Designing an antibody Fv against a MoaD/ThiS family protein

The target is a MoaD/ThiS family protein from Myxococcia, or possibly one domain of it.

Target sequence: MKIKVRLFGAFRNYGNGSLLEVELDPGATVAALREALRVHVKEPRLLSDSAFADETAVLIDAQVLRDGTTVAVLPPVCGG

Starting Fv: VH: EVQLVQSGAEVKKPGESLNISCKASGYSFTSSWIAWVRQLPGKGLEWMGIIYPGNSGTRYSPSFQGQVTISADKSISTAYLQWRSLKASDSAVYYCARFEMRLLSLDLWGRGTLVTVSS VL: QSVLTQPPSVSGAPGQRVTISCAGSSSNIGGFSFYYWYQQLPGTAPKLLIYGNSYRDSGVPDRFSGSKSGTSASLAITGLQAEDEADYYCQSVEYDSGLVIVFGTGTKVTVL

The site spans a largely nonpolar strand surface (A51, A53, L74), the loop from E55 to Q63, and the tail beginning at P75, with F8 and an acidic spot formed by D49 and D61 alongside. Antibody residues are marked HC or LC for heavy or light chain, unmarked residues are the target's, and numbering is sequential along each chain. Every structure here, and every gain, loss or lack of change in binding, is a computational estimate rather than a measurement.

1. HC M101W/LC S97D is a better predicted binder than the starting design. The methionine in CDR-H3 lies against L74 and P76, whereas tryptophan covers S50, P75, P76 and V77 and hydrogen-bonds to the L74 backbone. LC 97 makes no lasting contact either way, so the broad indole is the likelier source of the gain. Both mutations are kept.

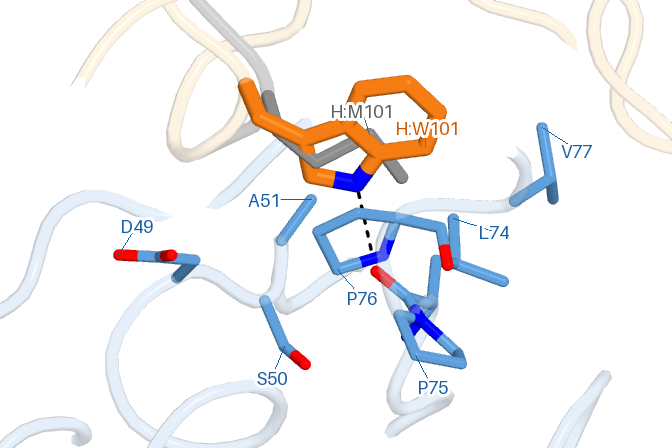
HC M101W near L74, P75, P76 and V77, with the old side chain gray, the new one orange and target residues blue. These views use one predicted model apiece and draw its polar contacts as dashes; the text follows the consensus of the predictions, so the two can differ.

2. With HC I50F/HC R102H/LC Y95P, predicted binding is much weaker than for the best design so far. No reliable pose emerges. HC I50 only grazes C78, but HC R102 forms a salt bridge with D61, and LC Y95 rests on F8, L74 and V77. Histidine and proline would probably reproduce these contacts poorly.

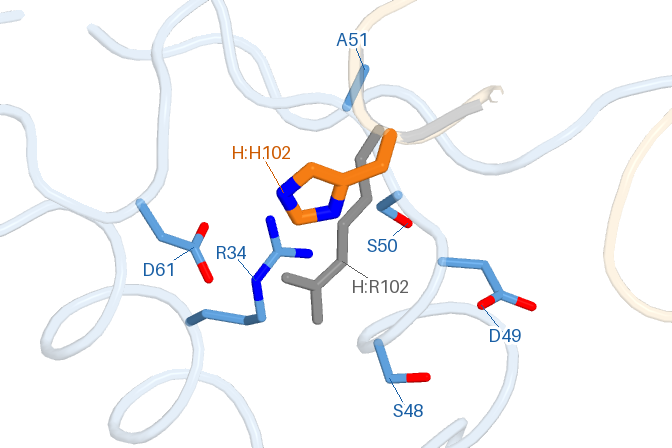
HC R102H with target R34, S48, D49 and D61.

3. HC W33F/HC R102S is predicted to destabilize the complex greatly. Phenylalanine keeps the tryptophan's contacts with P76 and C78. Serine, however, gives up the arginine's salt bridge to D61, its hydrogen bond to the S48 backbone and its packing against D49. This acidic spot seems to need a long cation, despite nearby R34.

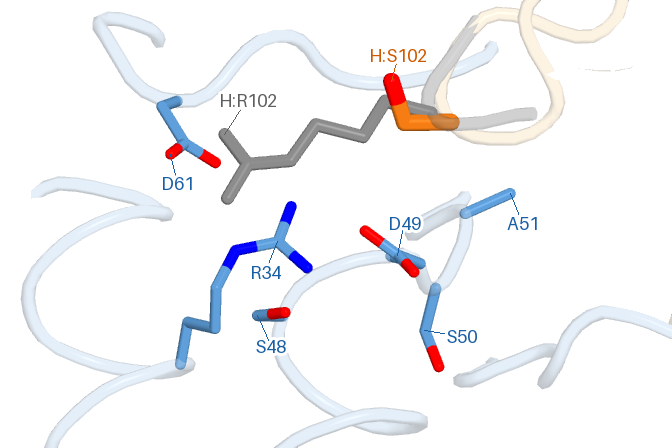
HC R102S beside target S48, D49, S50 and D61.

4. HC W101I/HC L103F is a far poorer predicted binder. The model cannot place it with confidence. Isoleucine lacks the indole's breadth and its donor for the L74 backbone, while phenylalanine may fit badly where the leucine meets I60. Either could be responsible.

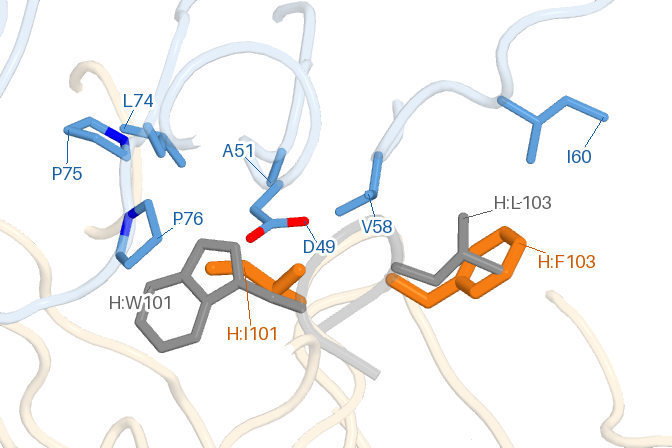
HC W101I/HC L103F with target I60, L74, P75 and P76.

5. LC I29M/LC Y95V/LC G98Y leaves predicted binding about the same. Valine retains only L74 among the tyrosine's partners, and neither of the other new side chains engages the target steadily. New contacts elsewhere, including a salt bridge from LC D97 to R12, may compensate. Mutant 1 remains the best design so far.

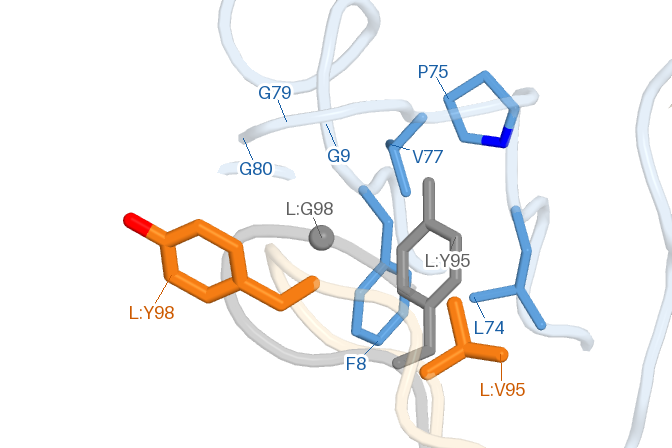
LC Y95V/LC G98Y near target F8, L74, P75 and V77.

6. For HC L103T/LC Y36F/LC G52M, predicted binding is much weaker. There is no dependable pose to explain why. Beforehand, HC L103 sits against I60, while LC Y36 and LC G52 skim V58. Threonine may weaken the former contact, and methionine may crowd the target loop.

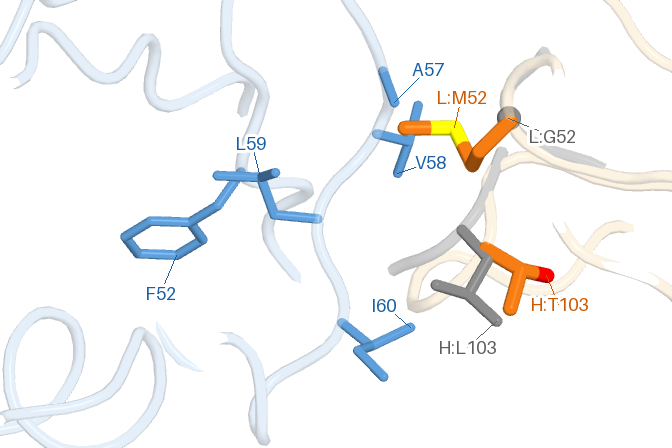
LC G52M/HC L103T overlaid on the earlier design's pose, with target A57, V58 and I60.

7. HC Y52Q/LC F32R is predicted to destabilize the complex severely. HC Y52 has only glancing contacts, and LC F32 lies against D54 and E55. Arginine looks attractive beside those acids, yet no convincing pose results. The nonpolar surface of LC 32 may matter more than charge pairing, though the glutamine could also be at fault.

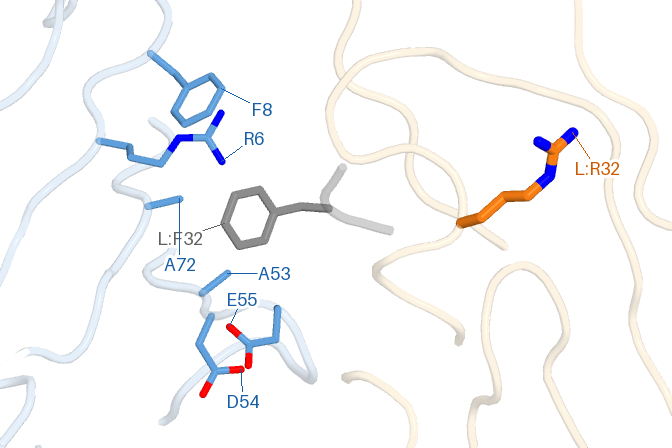
LC F32R superimposed on the earlier design's pose, near target F8, D54 and E55.

8. HC G57Y/LC F32E makes a much poorer predicted binder. The tyrosine reaches V77, which HC W101 no longer packs against. The glutamate loses the ring's contact with D54 and stays beside E55, where like charges probably repel. Both charges tried at LC 32 fare badly, though neither is tested alone.

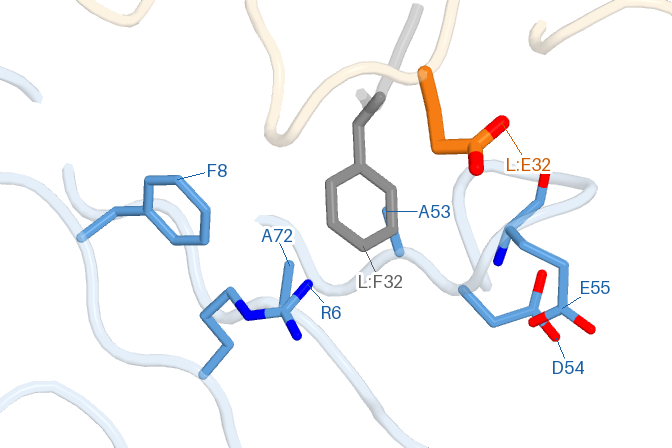
LC F32E with target A53, D54 and E55.

9. Predicted binding is weaker with HC W101M/LC G98D. The restored methionine holds only P76, losing the wider packing and the bond to L74, while LC 98 just brushes V77 before and after. This supports tryptophan as the useful mutation in mutant 1.

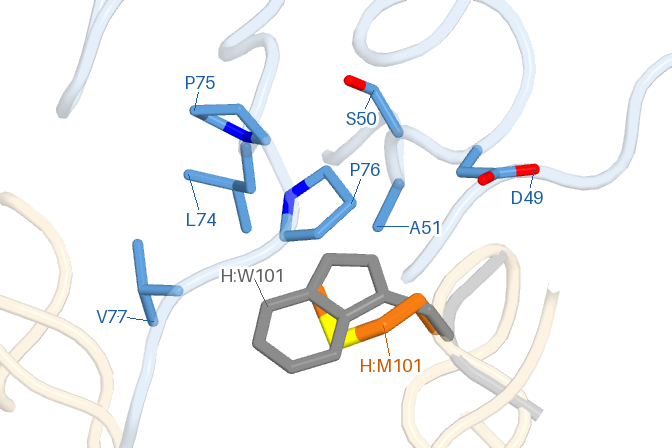
HC W101M beside target S50, L74, P76 and V77.

10. LC F34L/LC S54I is predicted to stabilize the complex. Leucine keeps the phenylalanine's contacts with A53, A57 and V58, and isoleucine in CDR-L2 reaches A57, where serine had no steady partner. LC Y55 also gains A57 and a hydrogen bond to the V58 backbone, suggesting a closer fit around this nonpolar stretch. This becomes the best design so far.

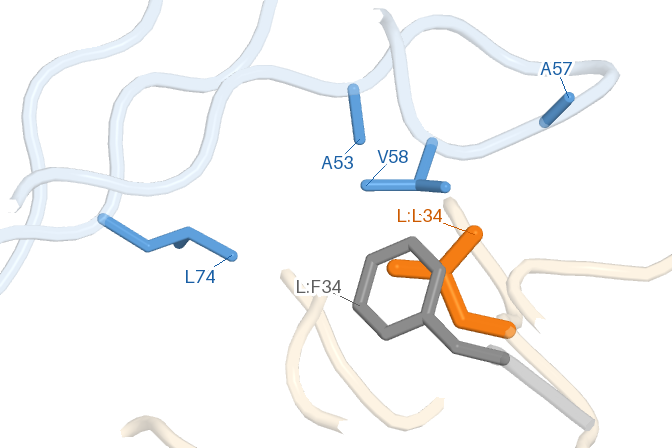
LC F34L with target A53, A57, V58 and L74.

11. HC G57H/HC W101Y/LC N53D gives much weaker predicted binding. Tyrosine bonds to the backbone of P75 instead of L74 and no longer covers S50 or V77. Aspartate loses the asparagine's hydrogen bond to the T56 backbone, perhaps because it cannot donate one. Histidine, like the glycine, only grazes the tail.

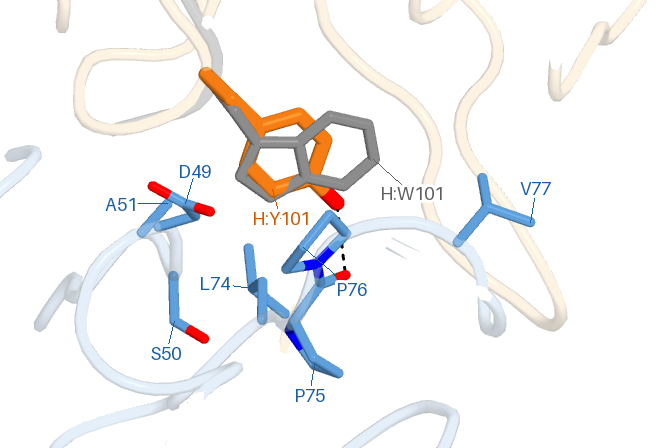
HC W101Y near target L74, P75, P76 and V77.

12. LC F32V/LC G98D is a better predicted binder. Where phenylalanine lies along A53, D54, E55 and A72, valine contacts F8 and L74, a more natural setting for an aliphatic group. LC D98 stays marginal at V77 and also appears in the weaker mutant 9, so valine probably matters more. Both are carried forward.

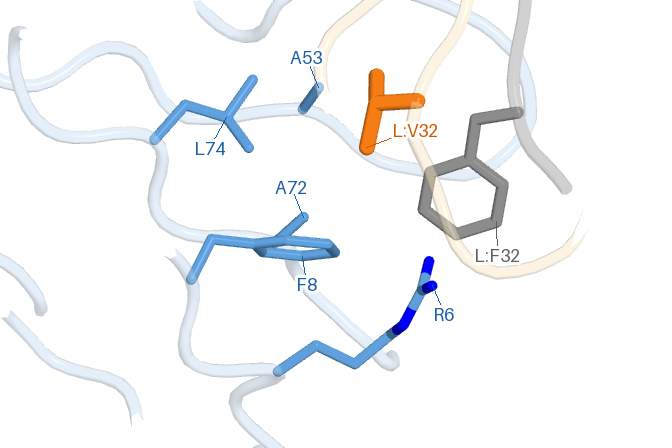
LC F32V with target F8, A72 and L74, the old binder overlaid on the new pose.

13. HC L104P/LC I54T is predicted to destabilize the complex substantially. Proline nearly loses the leucine's contact with A51, as threonine does the isoleucine's with A57. These small alanines probably need partners with enough nonpolar reach, and proline may also distort CDR-H3.

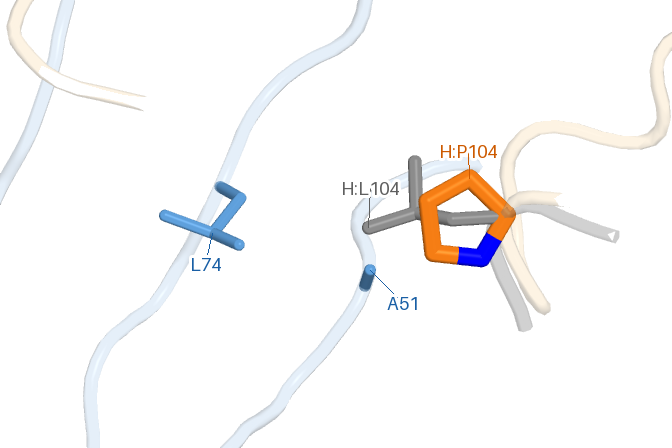
HC L104P beside target A51 and L74.

14. With HC N55D/LC V32I, predicted binding is essentially unchanged. Aspartate keeps G79 and adds a hydrogen bond to the G80 backbone, while isoleucine adds A72 to F8 and L74. The extra contacts bring no evident benefit, and mutant 12 stays the best design so far.

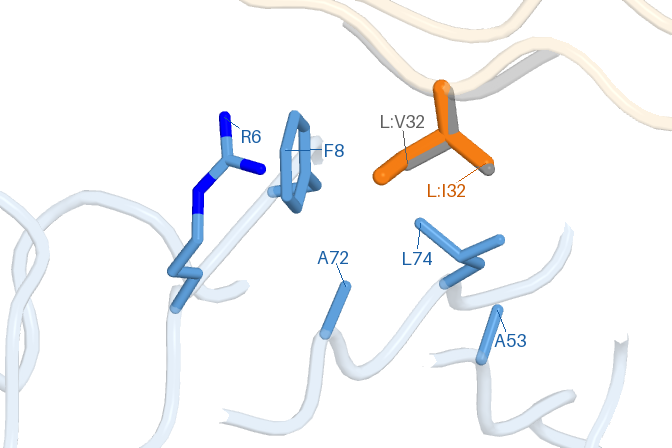
LC V32I with target F8, A72 and L74.

15. Predicted binding is stronger for HC G57V/HC S105K/LC Y55H. Valine settles against C78 and G79, which glycine hardly reached, and neighbouring HC R59 gains V77 and a bond to the C78 backbone. Histidine keeps the tyrosine's bond to the V58 backbone but trades its other contacts for I60. HC 105 has no steady partner either way. The contributions cannot be separated, and all three are kept.

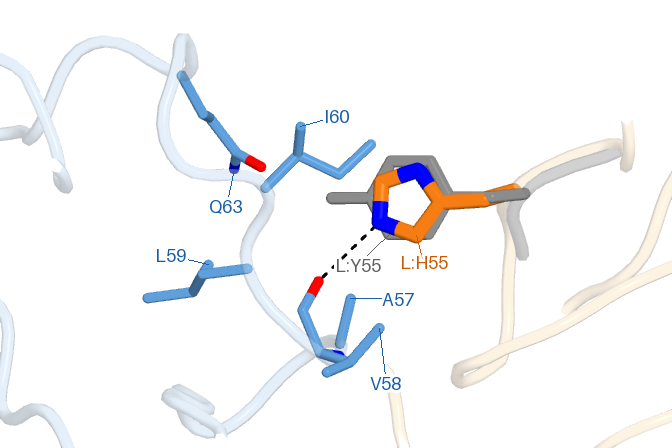
LC Y55H near target A57, V58, I60 and Q63.

16. HC L104F/LC G52I is a far poorer predicted binder. Phenylalanine retains A51 and both new side chains press on V58, but the glycine's backbone hydrogen bond to V58 disappears. The pose shifts, separating HC R59 and HC W101 from V77 and breaking the bond from LC G30 to R6. The added bulk probably does not fit.

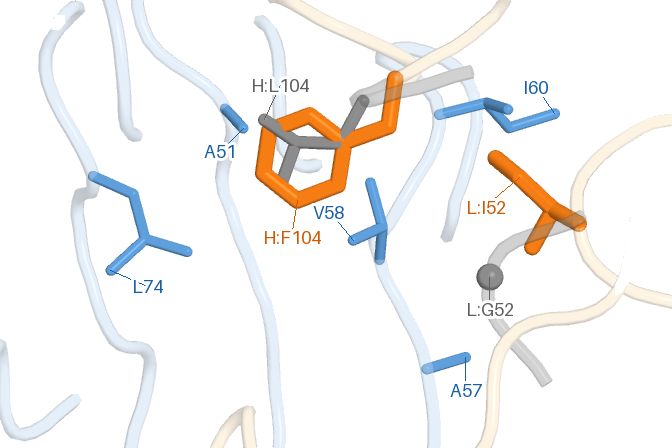
HC L104F/LC G52I with target A51, A57 and V58.

The best design overall is mutant 15, a far better predicted binder than the start. It carries HC G57V/M101W/S105K and LC F32V/F34L/S54I/Y55H/S97D/G98D.

Final Fv: VH: EVQLVQSGAEVKKPGESLNISCKASGYSFTSSWIAWVRQLPGKGLEWMGIIYPGNSVTRYSPSFQGQVTISADKSISTAYLQWRSLKASDSAVYYCARFEWRLLKLDLWGRGTLVTVSS VL: QSVLTQPPSVSGAPGQRVTISCAGSSSNIGGVSLYYWYQQLPGTAPKLLIYGNIHRDSGVPDRFSGSKSGTSASLAITGLQAEDEADYYCQSVEYDDDLVIVFGTGTKVTVL

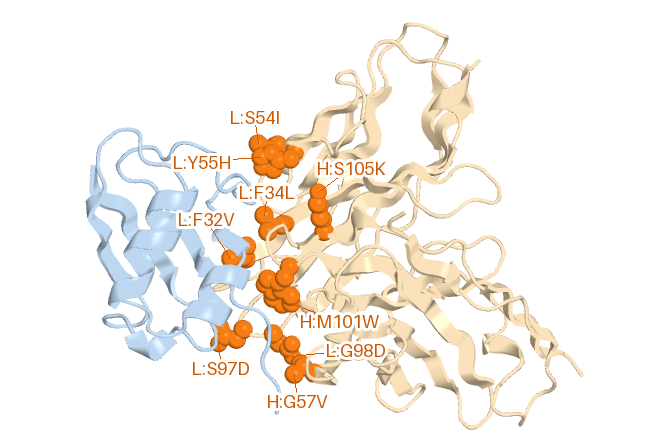
The whole final complex, with the target pale blue, the binder pale orange and side chains that differ from the start as orange spheres.

The predictions favor a CDR-H3 with tryptophan at HC 101 to cover P75 to V77 and bond to the L74 backbone, arginine at HC 102 for D49 and D61, and leucine at HC 104 against A51. HC W33, HC V57 and HC R59 hold the tail. In the light chain, they favor moderately sized aliphatic groups: valine or isoleucine at LC 32 for F8 and L74, and leucine at LC 34 with isoleucine at LC 54 around A57. LC G52, LC N53 and LC H55 hydrogen-bond to the target backbone at T56 and V58, while LC D96 and LC D97 pair with R12. LC Y95 also covers F8 and L74, though valine appears tolerated there.

The things to avoid, all inferred from combined mutations, are smaller side chains at HC 101 or HC 102, charge at LC 32, bulk at LC 52, and replacing the leucines at HC 103 and HC 104 or the asparagine at LC 53.